The target is a Roadblock/LAMTOR2 domain-containing protein from a Candidatus Lokiarchaeota archaeon. Its site combines a largely hydrophobic patch of strands and loops with the N-terminal segment and charged side chains on nearby helices.

Target sequence: MSFDFRKIEQLLKDLASQTTGIQASALVSDLGLPIVSALPFKADEEIIAAMTAAIHNVSARSVVELKRGDLKQVLIEGEDGYLILKGAGQFVLSILADKSANLGMVFLVINKVATQIKNMK

Starting minibinder, 70 residues: NEPADSPASLHKVGLGERFLEVIKKDADENVLTEEEKENIMEHFRRQLKRFGVLPKHQKKLMKKARKILQ

Modelled complex:
Amino acid sequence: MSFDFRKIEQLLKDLASQTTGIQASALVSDLGLPIVSALPFKADEEIIAAMTAAIHNVSARSVVELKRGDLKQVLIEGEDGYLILKGAGQFVLSILADKSANLGMVFLVINKVATQIKNMK
Amino acid sequence: NEPADSPASLHKVGLGERFLEVIKKDADENVLTEEEKENIMEHFRRQLKRFGVLPKHQKKLMKKARKILQ
């Protein structure tokens, strides 16, 4: 089973269209390389990918070092919305959501999508 | 207008070369059908455009991807 970039792109587009509040998503390598993006705005994908990888890597180390187990996800809350990161095998799924999002639903959906990507190996 | 050998252009080529490493790992770990290879090639072409790689360099990188996927 190989990476199906076309299917991954569709999964990311479906996140925004089928989940209230999800505004954008991207799949990034753990070294900060943009792999697939579903961004409805012009953005510096390279910077977004680098930030995603850095935050995820530090977060993953932090929970292990502090004996909180393995990282499940990262939630960053800003005044105008959320940034949510979820590991997916050798990649990191990055999600932007606004304040209208139901976080419980968002976590369910990103876990499902991350698992689908991880199992494509 | 951007010179092909500028630092900015060469940086973008570097992003393409890093993506080739992702393609190579996929090809090394899996037996790919011709349809899967064409899907990878299509995505890579689109990604090089999104990185802003100049057409001259896109051509070279696409040849490398094809060789990897043979």

All structures and binding effects described here are computed rather than measured, so they may be mistaken.

The starting binder meets the site with two helices. On helix 1, L15 and F19 cover target L33, with F19 also reaching target F5 and I35, while D26 rests against target S2 and F3. On helix 2, I40 and H43 lie against target F5, F51 sits on target P34, and R46 and R50 form salt bridges with target E9 and E45, respectively. Each round applies its swaps to the reference, the best design so far, which at first is the starting design. Residues belong to the binder unless marked as the target's.

Round 1 tests F19H+D26E. With these in place, predicted binding is much weaker than for the reference. The variant has no reliable placement on the target, so only the old contacts offer clues. F19 lies among target F5, L33 and I35, and a smaller, more polar histidine plausibly suits that greasy patch poorly. The longer acid at position 26 may share the blame.

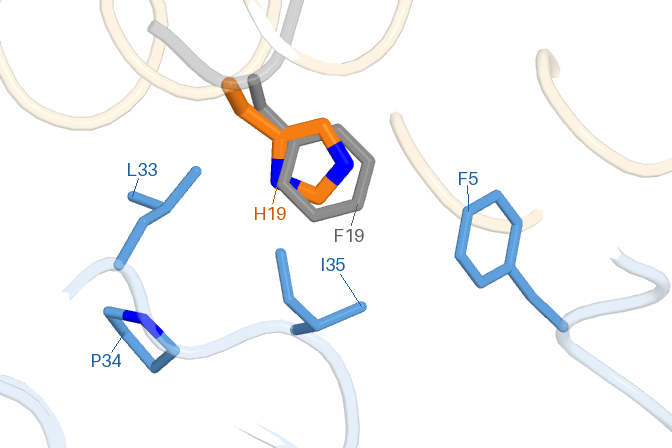
F19H beside target F5, L33, P34 and I35, with the old side chain in gray, the new one in orange and target residues in blue. Throughout, dashed lines are the polar contacts of just the one model drawn; a bond that most other predictions lack is treated as absent in the text.

Round 2 brings F19L+Q47M, and the computed result is far weaker binding. Leucine keeps position 19 hydrophobic but gives up the broad ring, while methionine replaces a glutamine that only grazes target P34, I35 and E45. No dependable complex emerges. Hydrophobic character alone does not seem to guarantee a fit at these positions.

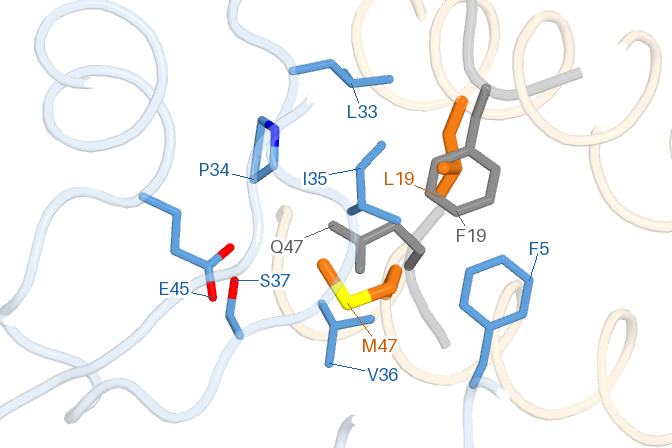
F19L+Q47M with target F5, the stretch from L33 to S37, and E45.

Round 3 is D26T+R50E, which on this prediction would make binding much weaker. The model cannot settle where the variant sits. In the reference, R50 pairs with target E45, so a glutamate there would turn attraction into likely repulsion. Any cost of the threonine beside target S2 and F3 cannot be separated from that.

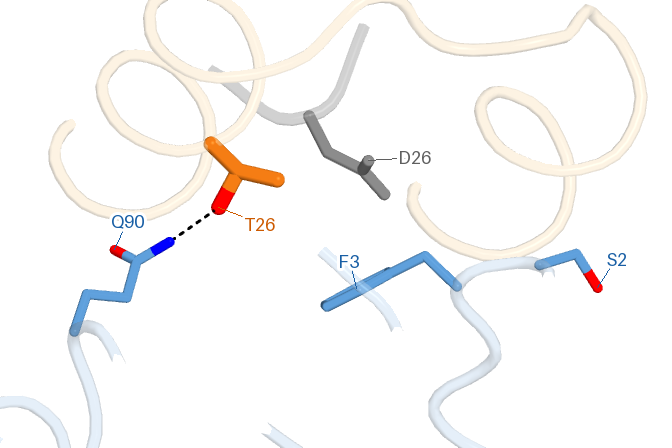
D26T near target S2, F3 and Q90.

Round 4 models L15K+N39T, and the pair appears to impair predicted binding. K15 still lies against target L33 and adds a salt bridge to target E46, and T39 hydrogen-bonds to target R6. However, H11 loses its hold on target E46, and R18 loses its hydrogen bond to the backbone of target L31. The lysine may be competing with H11 for the same acid, a reminder that a new salt bridge can come at a neighbor's expense.

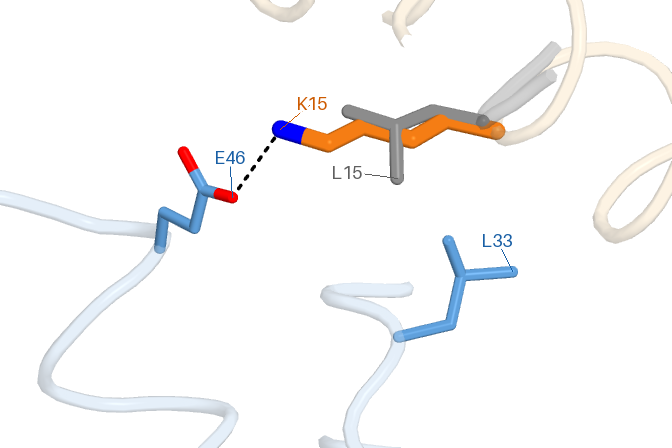
L15K with target L33 and E46.

In round 5, L32N+H43F+Q47H+R50E appears to impair modeled binding severely. There is no trustworthy pose to inspect, but two swaps are chemically suspect. H43 hydrogen-bonds to the backbone of target I35, which a phenylalanine side chain cannot do, and R50E again puts an acid opposite target E45. L32 and Q47 have only marginal contacts to lose.

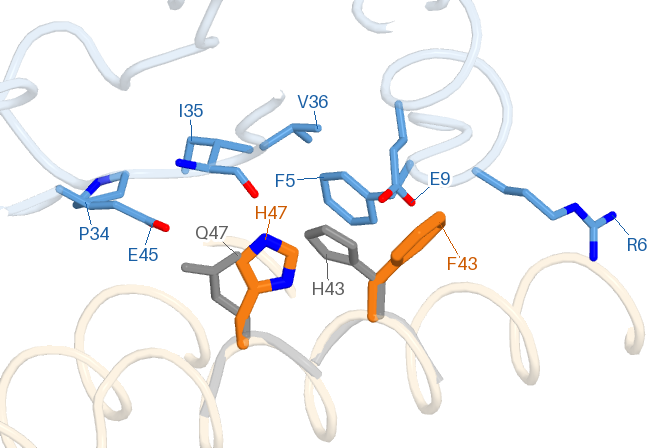
H43F+Q47H laid onto the reference pose, near target F5, P34, I35, V36 and E45.

Round 6, F19M+I40M, pushes predicted binding sharply downward. F19 and I40 both press on target F5, one from each helix. Exchanging both for flexible methionines might loosen the packing around that ring, but the variant finds no convincing position and neither swap is tested alone.

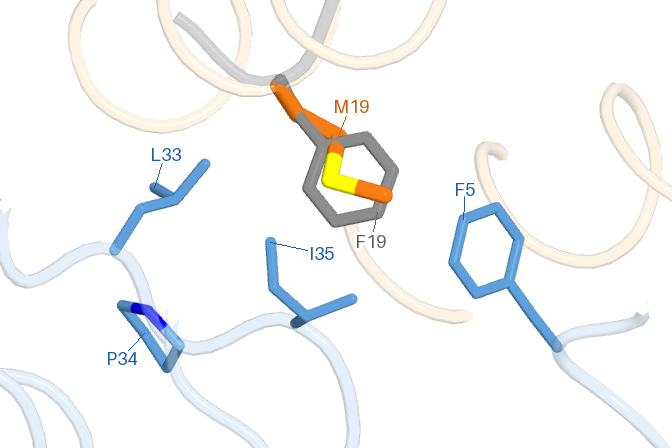
F19M with target F5, L33, P34 and I35.

With R18K+D26G in place in round 7, binding is expected to be far weaker than for the reference, and the binding mode is unresolved. R18 normally lies over target L33 and hydrogen-bonds to the backbone of target L31. Lysine keeps the charge but lacks arginine's reach and flat end group. Glycine removes the side chain facing target S2 and F3 and may also destabilize helix 1.

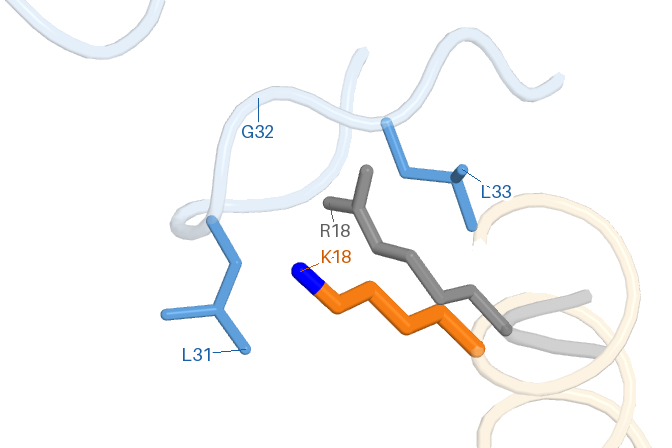
R18K beside target L31, G32 and L33.

Computed for L15K+D26E+R46T+R50V in round 8: much weaker binding, with no well-defined complex. Neither threonine nor valine can keep the arginines' salt bridges to target E9 and E45, so helix 2 gives up both at once. That is a plausible cause, although L15K and D26E also occur in earlier losing variants.

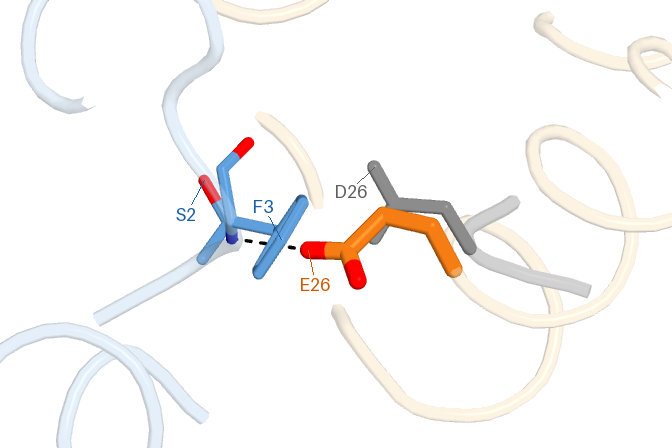
D26E next to target S2 and F3.

Round 9 tries L15M+E36S+Q47R+F51W, which on this prediction would make binding stronger. M15 keeps the contacts with target L33 and E46 and extends to target P34. R47 forms a salt bridge with target E45, which the glutamine hardly reached. W51 spreads from target P34 onto L33 and hydrogen-bonds to target E45, a pairing that suits a large ring carrying an NH. S36, like the glutamate before it, only brushes target S2.

The gain probably comes from fuller coverage of the area where the hydrophobic patch meets the acidic helix, though no single swap can claim it. All four are carried into the new reference.

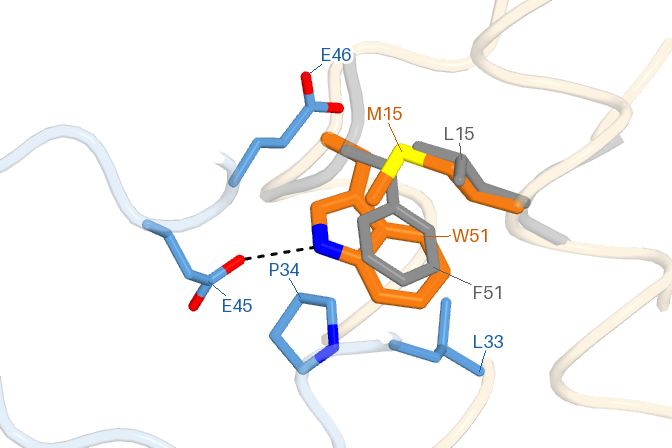
L15M+F51W with target L33, P34, E45 and E46.

What is modeled in round 10 is M15A+K25H+D26N+E42M, and it appears to impair binding greatly. The variant cannot be placed with confidence. Alanine is probably too short to cover target L33, P34 and E46 as M15 does, and histidine may miss the hydrogen bond from K25 to target Q90. D26 touches only target S2 in this reference, and E42 has no lasting contact.

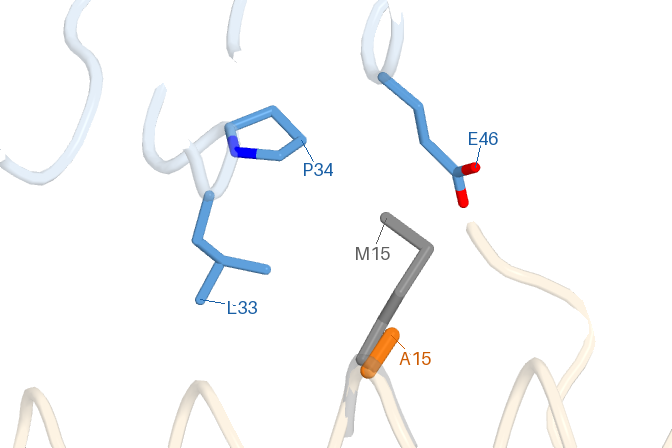
M15A beside target L33, P34 and E46.

In round 11, L32W+N39Q appears to weaken predicted binding. W32 settles against target S2, which the leucine only skims. Q39 trades the asparagine's hydrogen bond to target D4 and its contact with target R6 for backbone hydrogen bonds to target F3 and F5, while resting on target D4. These contacts look reasonable and do not explain the loss.

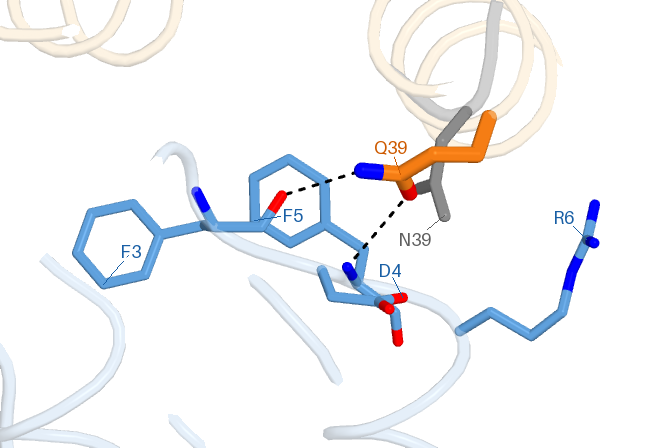
N39Q with target F3, D4, F5 and R6.

Round 12, V22I+E29Y+N39D+W51M, pushes computed binding a long way down, and the binder shifts on the target. Y29 loses the glutamate's salt bridge to target K121, M51 keeps none of the tryptophan's contacts, and position 22 moves from target F91 to L33. D39 gains a salt bridge with target R6 but also sits close to the like charge of target D4. Losing anchors at opposite ends of the site probably outweighs the new pairing.

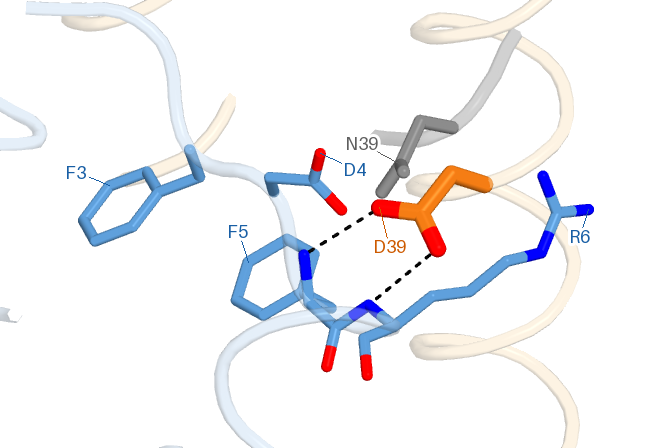
N39D with target F3, D4, F5 and R6.

With F19M+D26L in place in round 13, predicted binding is stronger than for the reference. M19 retains the contacts with target F5, L33 and I35. Where D26 touched only target S2, L26 nestles among target F3, F5 and F91, an aromatic cluster that should suit a hydrophobic side chain better than an acid. Nearby, K25 exchanges its hydrogen bond to target Q90 for a salt bridge to target D30, and S36 bonds to the backbone of target F3. Both swaps join the reference.

F19M is also part of the large loss in round 6, so its effect cannot be read apart from its partner swap and the surrounding sequence. The contacts suggest L26 as the source of this gain, but no variant isolates it.

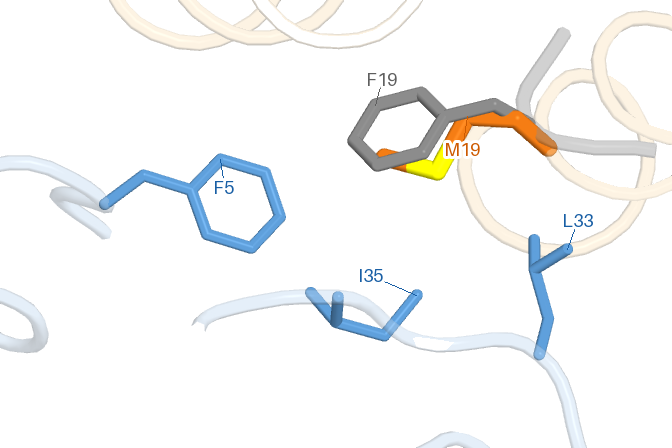
F19M with target F5, L33 and I35.

Computed for R50F+K60E in round 14: tighter binding. F50 lies against target E45 in place of the arginine's salt bridge, while position 60, on helix 3, has no steady contact before or after. Since R47 and W51 now supply polar partners for that acid, a second arginine may be dispensable. The contacts do not clearly account for the gain, and an indirect effect of E60 is possible. Both swaps are kept.

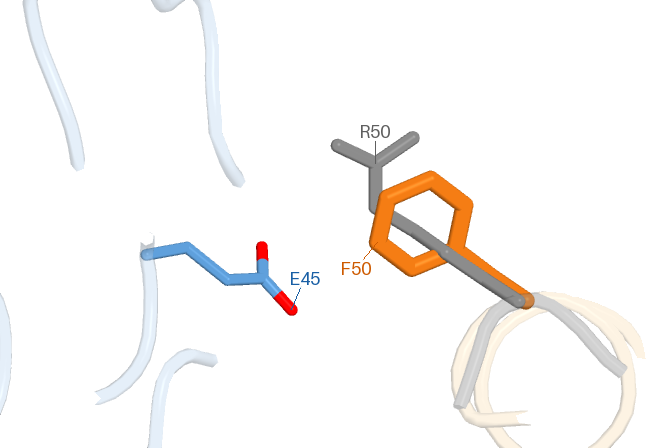
R50F next to target E45.

Round 15 is V22Q+L32I+I40L+F50Y, which on this prediction would make binding far weaker. No credible pose is found. V22 sits against target I35 and F91, where a polar glutamine would probably be costly to bury. The other swaps look mild, but I40L reshapes a side chain fitted to target F3 and F5, and none of them can be cleared.

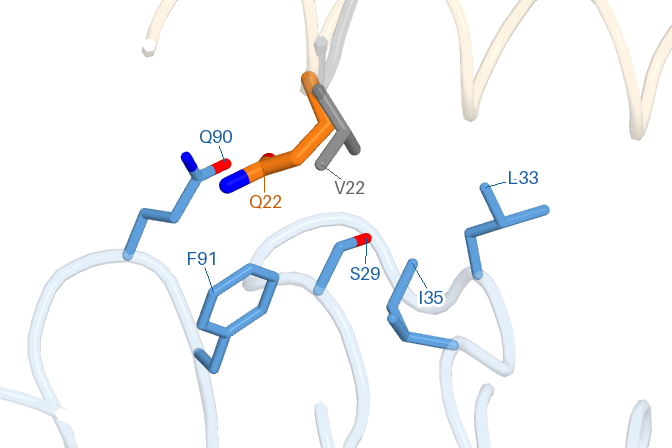
V22Q laid onto the reference pose, near target S29, L33, I35, Q90 and F91.

Round 16 models A4L+E35D, and the pair appears to impair predicted binding. Position 4 makes no steady contact as either residue. E35 makes none either, but the shorter D35 has its charge close to target D4. Repulsion is a reasonable inference, and a regained contact between H11 and target E46 does not seem to compensate.

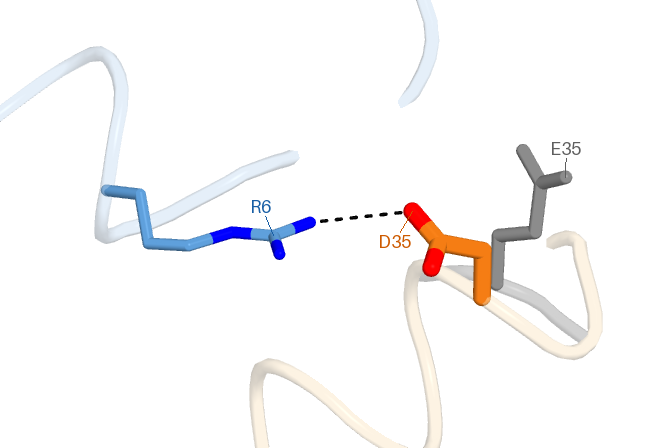
E35D near target R6.

In round 17, L26H+F50L appears to impair computed binding heavily. H26 touches target F3 but no longer target F5 or F91, and L50 falls out of contact with target E45. N39 and I40 also lose interactions with target F5. This suggests that a polar ring at position 26 unsettles the packing around the aromatic cluster, though F50L may contribute.

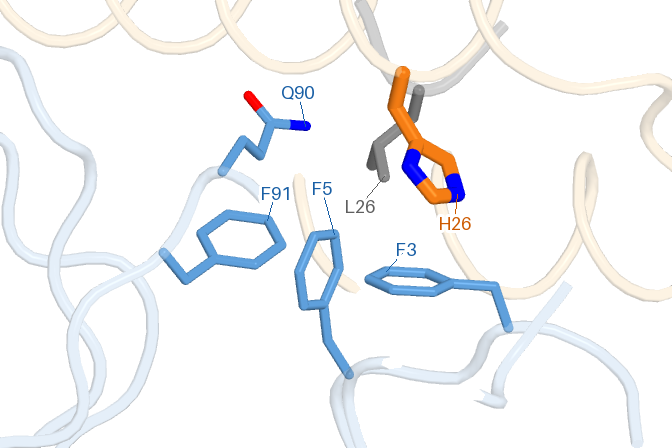
L26H with target F3, F5, Q90 and F91.

The best design overall is the reference from round 14, which carries L15M+F19M+D26L+E36S+Q47R+R50F+F51W+K60E. It is predicted to bind far better than the starting design, and its interface is modeled with confidence.

Final sequence: NEPADSPASLHKVGMGERMLEVIKKLADENVLTEESKENIMEHFRRRLKFWGVLPKHQKELMKKARKILQ

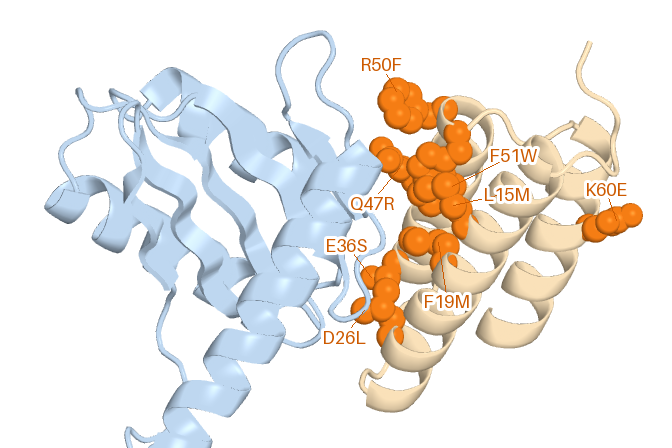
The whole final complex, with the target in pale blue, the binder in pale orange and side chains that differ from the start as orange spheres.

For this target, the predictions favor a continuous hydrophobic face on helix 1. Methionines at 15 and 19, valine at 22 and leucine at 26 together cover target L33, P34, I35 and the cluster of F3, F5 and F91, while I40 and H43 close on target F5 from helix 2. At the rim they favor matched polar partners: H11 for target E46, K25 for target D30, N39 for target D4, E42 for target R6 and R46 for target E9, with R18, S36 and H43 hydrogen-bonding to the target backbone. Around target E45, the preferred set is arginine at 47, phenylalanine at 50 and tryptophan at 51.

Because every swap comes with others, the warnings are trends. The predictions disfavor polar or very small side chains along the hydrophobic face, acids placed near target D4 or E45, and the loss of rim salt bridges without a substitute. They also favor keeping N39 and I40, since even conservative replacements there appear only in designs expected to bind more weakly.